A binder for this site on the HTH araC/xylS-type domain-containing protein from Paenibacillus has to deal with mixed chemistry. The surface is mostly helical, with aromatic and aliphatic side chains lying among arginines, lysines and glutamines. Covering the greasy parts is generally favorable, but polar groups that lose their water need new partners.

The target sequence: MPASASELAGRLAASIEALVLHAGEADADAAKRGIEQLAQRLGYTAAHCSRVFQSAYGMSPRQYLSMVKLRQAKLLLMDSELSVEQVAVRLGYHDVSQFSKQFKRWTNLSPSAYRQLSF

The starting design, a 67-residue minibinder: SPISKFKTVDEVEEFFRKSPGALQMVLESLKAGPDAEQRAIEFFKILIGENPEDIELFKQYLERLKQ

In silico complex, binder last:
Amino acid sequence: MPASASELAGRLAASIEALVLHAGEADADAAKRGIEQLAQRLGYTAAHCSRVFQSAYGMSPRQYLSMVKLRQAKLLLMDSELSVEQVAVRLGYHDVSQFSKQFKRWTNLSPSAYRQLSF
Amino acid sequence: SPISKFKTVDEVEEFFRKSPGALQMVLESLKAGPDAEQRAIEFFKILIGENPEDIELFKQYLERLKQ
């Protein structure tokens, strides 16, 4: 039903953001499955949706999911009641090491170091 | 207003040099297409924050990358 490439890209982004809000669906394959499902519902191929998304956002849906996870990670790390491990699990990482590596690739800080600078 | 994270463009460049995931995203944003700079700035706001001084330094960094 989207009338334009821009509208389709916006719906794809919203679908990806929703995946992060539902922690059990935020694993590495979730963005791929979410794009495939939305594409099927709208009558598009997954390949077409990925190209439209790349053109509009300058990044793949997988990269976008990682960026949304980064934003959510920063918010969750501000909550002193959550351990770094709990933050990693909420964001769909298999373990703290995987989360820490990815977080460091984006911020140049471990999650623990980031938390200390924020408090 | 938020405290700035950077004082110079060189500091912004060093941050991205040490943050390969972030650098990759910026470089992808600069590929051909409309609004490349605006997309990179939106990513920067998510990554660093919205302090205008930091954003201005980031814009200067983007000019270096385009050379």
């Amino acid at each position: 039903m989207p009338a334009s490439a821009s509208e389709l890209a916006g719906r794809l982004a919203a679908s990806i953001e929703a995946l992060v809000l539902h922690a059990g669906e935020a694993d590495a394959d979730a963005a791929k499955r979410g794009i495939e499902q939305l594409a099927q519902r709208l009558g598009y191929t997954a390949a077409h949706c990925s190209r439209v998304f790349q053109s509009a956002y300058g990044m793949s849906p997988r990269q976008y999911l990682s960026m949304v996870k980064l934003r959510q990670a920063k918010l969750l790390l501000m909550d002193s009641e959550l351990s770094v491990e709990q933050v990693a699990v909420r964001l769909g990482y298999h373990d703290v090491s995987q989360f820490s590596k990815q977080f460091k690739r984006w911020t140049n800080l471990s999650p623990s170091a980031y938390r200390q600078l924020s408090f | 207003s938020p405290i700035s994270k950077f004082k110079t463009v060189d500091e912004v460049e060093e941050f991205f040099r040490k943050s390969p995931g972030a650098l990759q995203m910026v470089l992808e944003s600069l590929k051909a297409g409309p609004d490349a700079e605006q997309r990179a700035i939106e990513f920067f706001k998510i990554l660093i924050g919205e302090n205008p001084e930091d954003i201005e330094l980031f814009k200067q960094y983007l000019e270096r990358l385009k050379q």

Nothing here is measured in a lab: the structures are predicted, and each effect is judged by a computed score for the interface. Every substitution is made in the binder and compared with the current lead, meaning the best design so far.

## Step 1: Gly21→Lys

Gly21, in helix 2, becomes a long, positively charged lysine. The starting design cannot be placed reliably on the target, so the glycine has no assignable contacts. The variant ranks worse. Its placement is also uncertain, and repulsion from the target's basic residues is only a possible explanation.

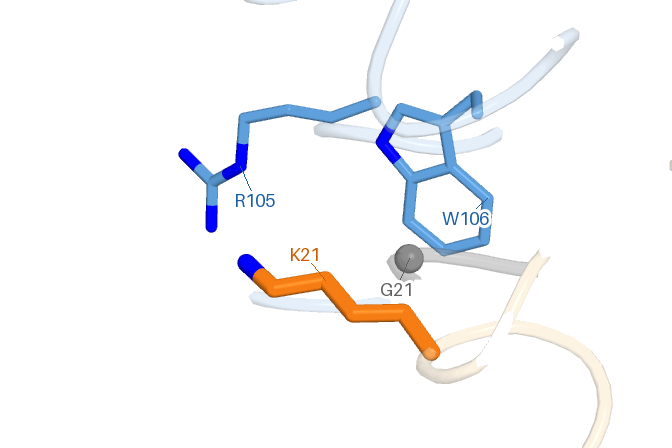
Gly21→Lys with target Arg105 and Trp106, showing the old side chain in gray, the new one in orange and the target's residues in blue. Throughout, dashed lines are the polar contacts of just the one model drawn; a bond that most other predictions lack is treated as absent in the text.

## Step 2: Phe15→Val

In helix 1, Phe15, with no known partner yet, gives way to the smaller, branched valine. The predicted effect is negative. There is still no dependable docking to explain why, although valine offers less nonpolar surface and generally suits helices less well.

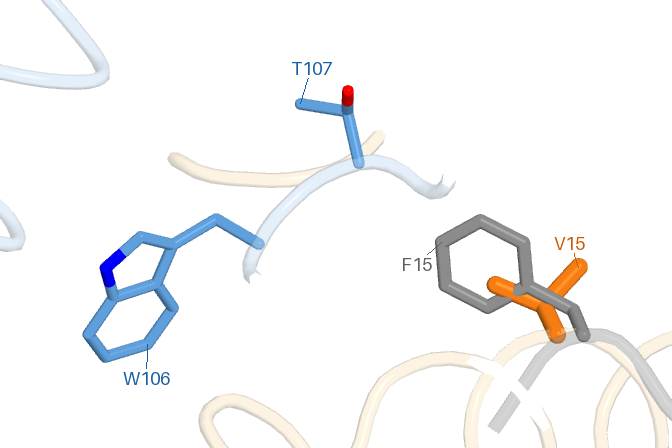
Phe15→Val, shown with target Trp106 and Thr107.

## Step 3: Lys18→Arg

This substitution exchanges one positive side chain for another in helix 1, where the contacts of Lys18 are undefined. The ranking is essentially unchanged. The complex remains unresolved, and lysine stays.

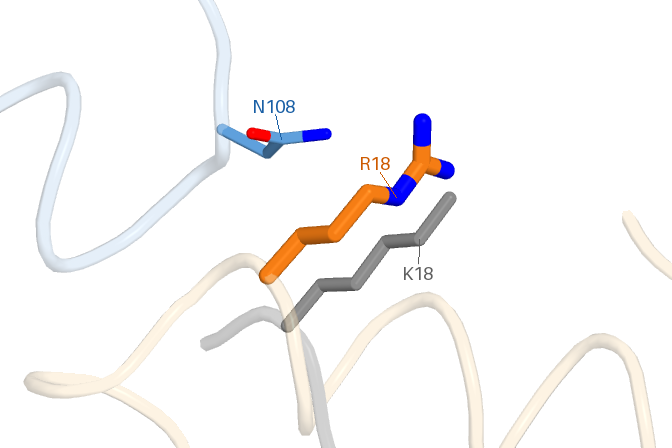
Lys18→Arg, shown with target Asn108.

## Step 4: Glu28→Tyr

Glu28 in helix 2, likewise without an established partner, trades its negative charge for an aromatic ring. The two designs are about level by the score. Since neither settles into a trustworthy position, this says little about what a formed interface would prefer.

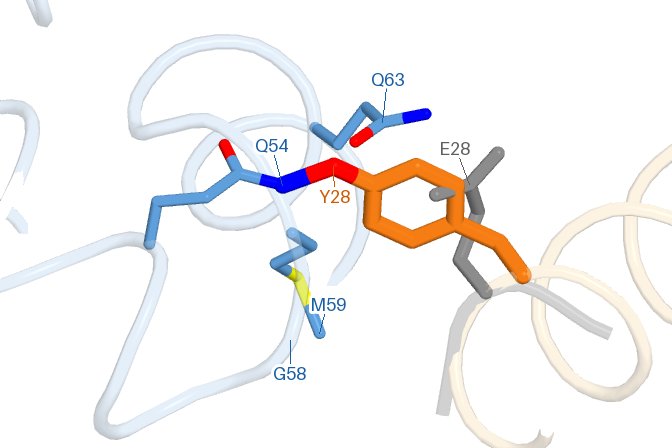
Glu28→Tyr, shown with target Gln54, Gly58, Met59 and Gln63.

## Step 5: Phe15→Tyr

Here the ring of Phe15, whose contacts remain unknown, gains a hydroxyl. The predicted effect is neutral. No reliable arrangement emerges, and the starting design is still the current lead.

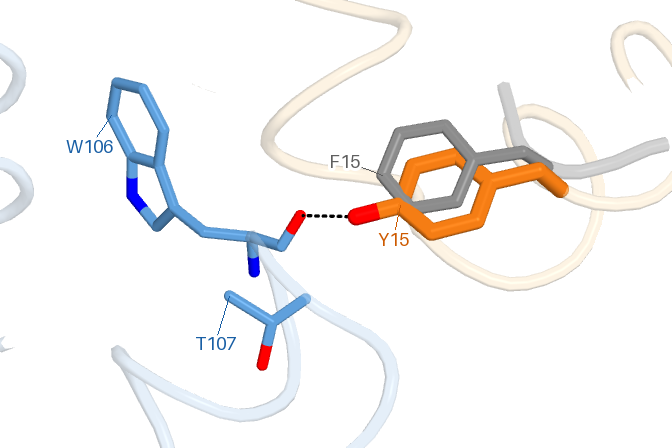
Phe15→Tyr, shown with target Trp106 and Thr107.

## Step 6: Gly21→Asp

A short acidic side chain replaces Gly21, which has no defined contacts near the start of helix 2. The modelled interface improves dramatically, and the variant becomes the current lead.

The binder now has a credible position on the target. Asp21 forms a salt bridge with target Arg105, hydrogen bonds to target Gln102, and rests against target Arg105 and Trp106. Its backbone also hydrogen bonds to the backbone of that arginine. The carboxylate probably anchors helix 2 at this basic patch, which would also account for the poorer result with lysine.

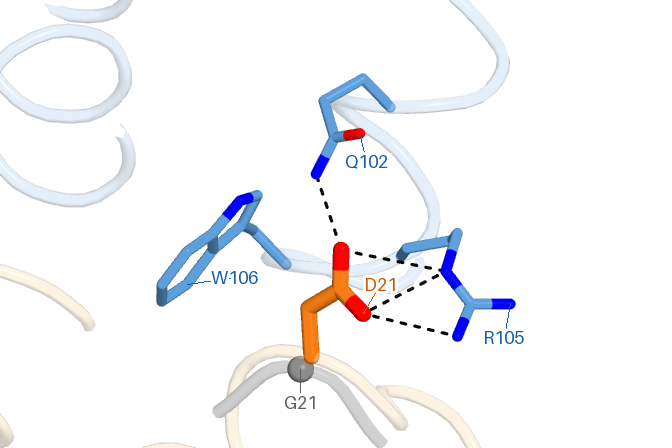
Gly21→Asp, shown with target Gln102, Arg105 and Trp106.

## Step 7: Leu47→Arg

Leu47 in helix 3 hydrogen bonds through its backbone to target Lys74. With arginine in its place, the design ranks far worse. The binder can no longer be positioned with confidence. Arginine could in principle make the same backbone bond, so the side chain is the likely trouble: it removes a hydrophobic surface and brings positive charge close to a target lysine.

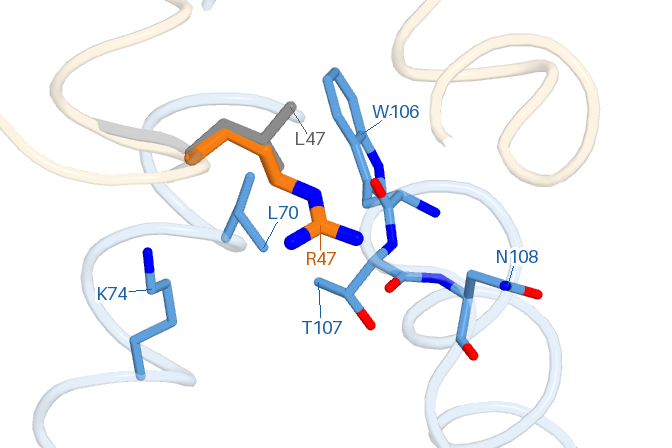
Leu47→Arg, overlaid on the earlier design's pose, with target Leu70, Lys74, Trp106, Thr107 and Asn108.

## Step 8: Phe15→Tyr

Tyrosine is now tried with Asp21 present, in a design where binder Phe15 lies against target Thr107. The variant is inferior by the score. Tyr15 keeps that contact and adds a hydrogen bond to the backbone of target Trp106, but the bond may not repay the cost of stripping water from the hydroxyl. The neutral result in step 5 perhaps reflects the lack of a settled interface to disturb.

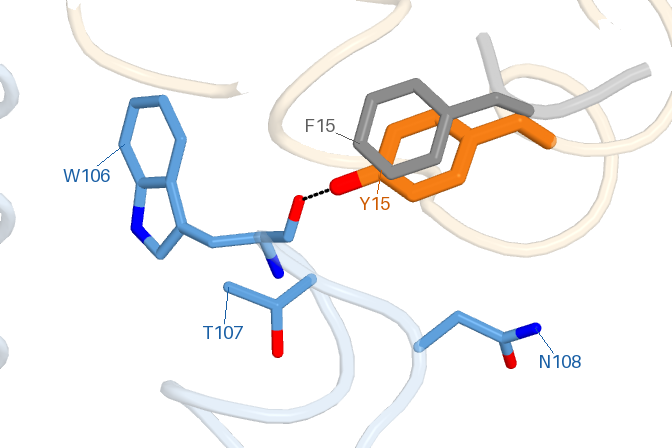
Phe15→Tyr, shown with target Trp106, Thr107 and Asn108.

## Step 9: Ile46→Leu

Ile46 in helix 3 sits against target Met67 and Arg71, with a backbone hydrogen bond to target Lys74. Changing it to its isomer leucine leaves the ranking about where it is. Leu46 makes the same contacts, suggesting that either branching pattern fits. The current lead keeps isoleucine.

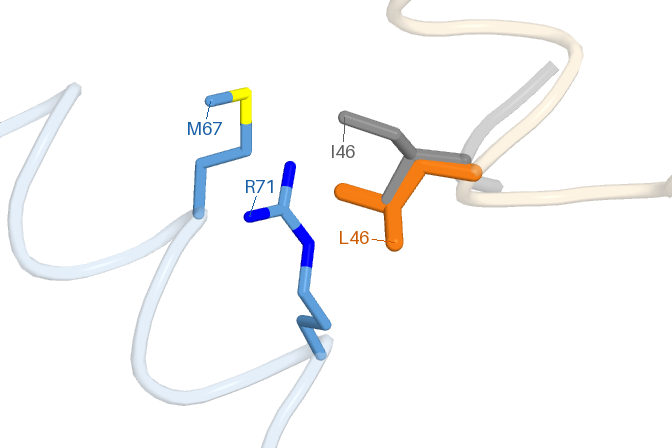
Ile46→Leu, shown with target Met67 and Arg71.

## Step 10: Ala32→Ser

Serine adds a hydroxyl to Ala32, a helix 2 residue that only grazes target Gln54 and Gly58. The modelled interface neither improves nor deteriorates appreciably. Ser32 brushes the same residues just as lightly, so the position is probably too peripheral for such a small change to matter. Alanine is retained.

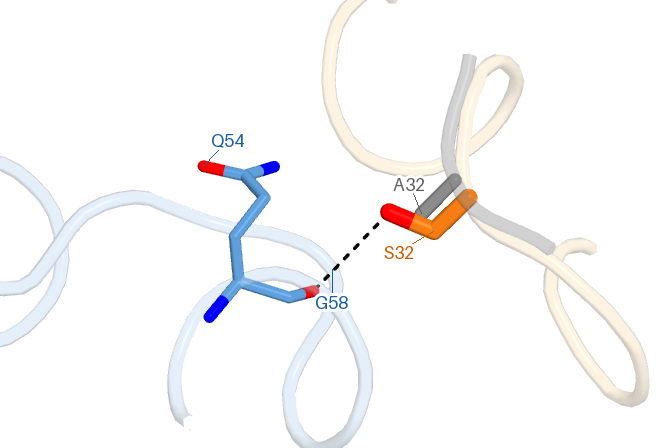
Ala32→Ser, shown with target Gln54 and Gly58.

## Step 11: Arg39→Gly

Arg39 in helix 3 leans on target Tyr57 and Gly58, and glycine removes its side chain altogether. The result ranks far higher and takes over as the current lead, carrying Asp21 with it.

Gly39 itself only skims target Tyr57, Gly58 and Met59, but contacts appear elsewhere. Binder Ser29 and the backbone of binder Met25 gain hydrogen bonds to target Gln63, while binder Leu47 now meets target Thr107. A reasonable inference is that the arginine, through bulk or charge, keeps the binder from seating fully. Removing it seems to outweigh the usual cost of glycine in a helix.

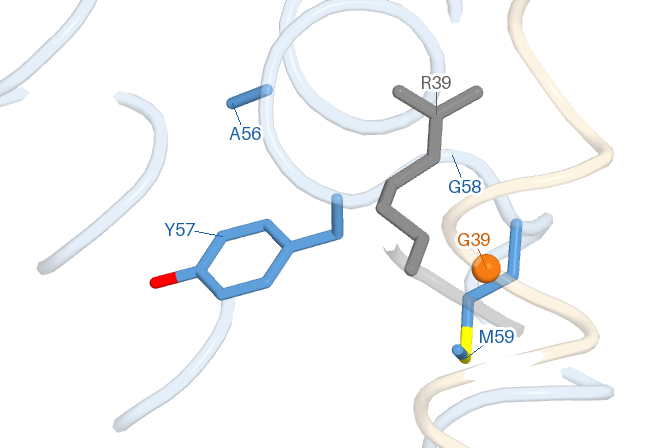
Arg39→Gly, shown with target Ala56, Tyr57, Gly58 and Met59.

## Step 12: Asp21→Glu

Glutamate lengthens the side chain by a methylene at the point where Asp21 engages target Gln102, Arg105 and Trp106. This design ranks lower. Glu21 preserves the salt bridge, the backbone hydrogen bond and the packing, but loses the hydrogen bond to target Gln102. Reach appears to matter along with charge, with the shorter acid fitting this spot better.

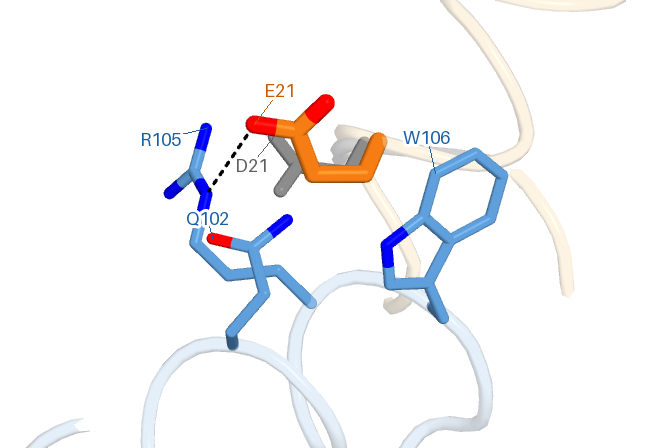
Asp21→Glu, shown with target Gln102, Arg105 and Trp106.

## Step 13: Glu28→Tyr

In the current lead, Glu28 on helix 2 forms a salt bridge with target Arg62. Substituting tyrosine now has a strongly negative predicted effect. The ring lies against target Gln63, the salt bridge is gone, and binder Ser29 loses its hydrogen bond to that glutamine. Both losses may contribute. The same substitution is neutral in step 4, probably because there is no established charge pair to break there.

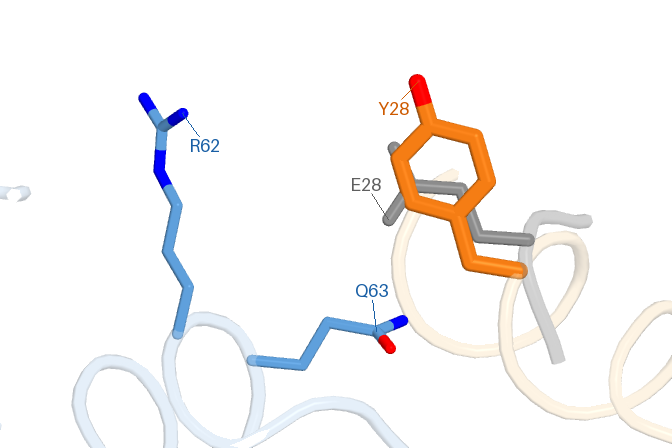
Glu28→Tyr, shown with target Arg62 and Gln63.

## Step 14: Phe15→Asp

A small acid replaces the helix 1 ring that contacts target Thr107. The modelled interface deteriorates. Asp15 finds no consistent partner on the target, so negative charge seems to help only where it has something to pair with. Together with the valine and tyrosine results, this points to a preference for a large, fully nonpolar side chain.

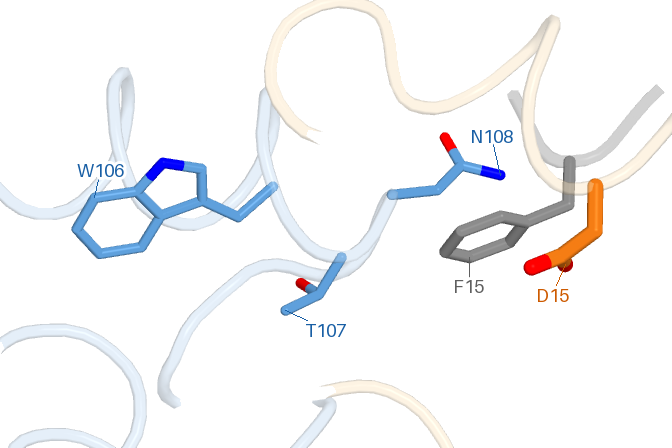
Phe15→Asp, shown with target Trp106, Thr107 and Asn108.

## Step 15: Glu28→Trp

Tryptophan puts a larger ring system in place of Glu28, the salt bridge partner of target Arg62. By the score, the variant is far inferior. Like tyrosine, Trp28 rests on target Gln63 and gives up the charge pair, though this time no loss shows up at binder Ser29. The missing salt bridge is therefore the likelier common cause, with ring bulk another possibility.

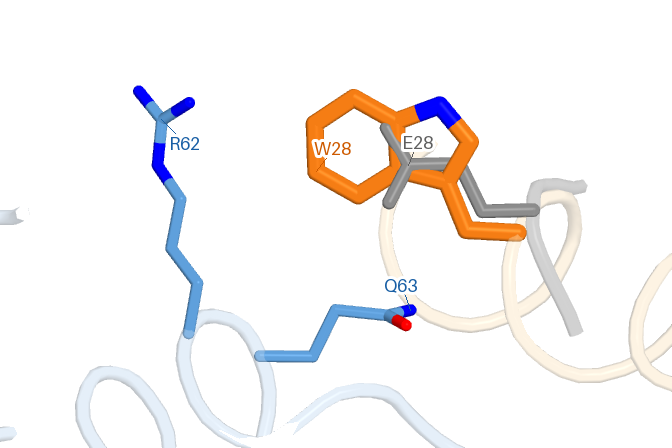
Glu28→Trp, shown with target Arg62 and Gln63.

## Step 16: Asp21→Tyr

Asp21, which bonds with target Gln102 and Arg105 and touches target Trp106, is exchanged for a neutral aromatic residue. The design ranks much lower, and the prediction no longer finds a dependable placement. Tyrosine can stack with arginine or tryptophan in other settings, but here it apparently cannot stand in for the carboxylate. Of the residues tried at this position, only the acids give a well-defined complex.

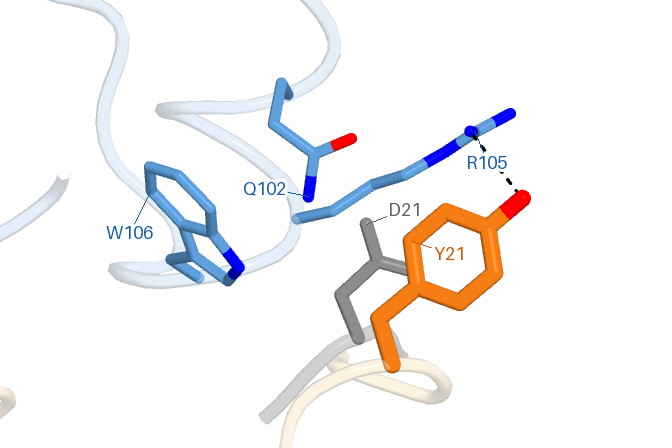
Asp21→Tyr, shown with target Gln102, Arg105 and Trp106.

## Step 17: Met25→Phe

Met25 in helix 2 nestles against target Gln63 and Trp106, and its backbone hydrogen bonds to the glutamine. Phenylalanine replaces its flexible chain with a rigid ring. The predicted effect is positive, making this the current lead. Phe25 keeps those contacts and also reaches target Met59, so it probably fills the nonpolar space more completely.

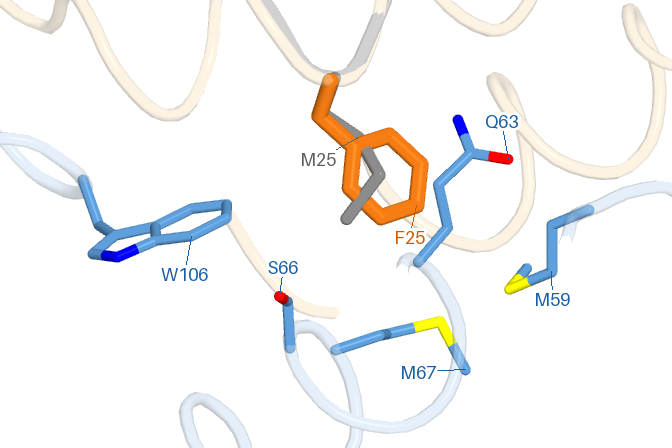
Met25→Phe, shown with target Met59, Gln63, Ser66, Met67 and Trp106.

## The resulting design and what the predictions favor

The best design overall is Gly21→Asp/Met25→Phe/Arg39→Gly. It ranks far above the start and has a confidently predicted interface.

Its sequence: SPISKFKTVDEVEEFFRKSPDALQFVLESLKAGPDAEQGAIEFFKILIGENPEDIELFKQYLERLKQ

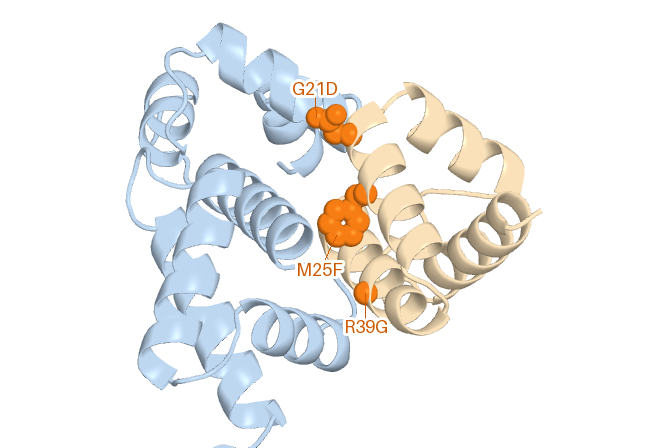
The whole final complex, with the target in pale blue, the binder in pale orange and the side chains that differ from the start as orange spheres.

On binder helix 2, the predictions favor a short acid at position 21, paired with target Arg105, and phenylalanine at 25, against target Met59, Gln63 and Trp106. Binder Pro20 and Ala22 add packing on target Arg105 and Trp106 respectively, and binder Ser29 hydrogen bonds to target Gln63, although none of these three is tested by substitution. Glutamate is strongly preferred to tyrosine or tryptophan at binder position 28. However, neither its salt bridge to target Arg62 nor the bond from binder Asp21 to target Gln102 appears among the final contacts, so those explanations deserve some caution.

On helix 3, the favored face is hydrophobic. Binder Phe43, also untested, covers target Met67 and Trp106. Binder Ile46, where leucine does about as well, meets target Met67, Leu70 and Arg71, and binder Leu47 meets target Leu70 and Thr107. The backbones at both 46 and 47 hydrogen bond to target Lys74. At binder position 39, glycine is much preferred to arginine, apparently because it lets the rest of the interface close up. Helix 1 contributes Phe15, against target Thr107, and Lys18, against target Asn108.

The predictions argue against a basic, aromatic or longer acidic residue at binder position 21, large rings at 28, arginine at 39 or 47, and smaller or more polar replacements for Phe15. They favor a binder that covers the region around target Trp106 and Met67 with nonpolar side chains, leaves room near target Gly58, and presents an aspartate to target Arg105.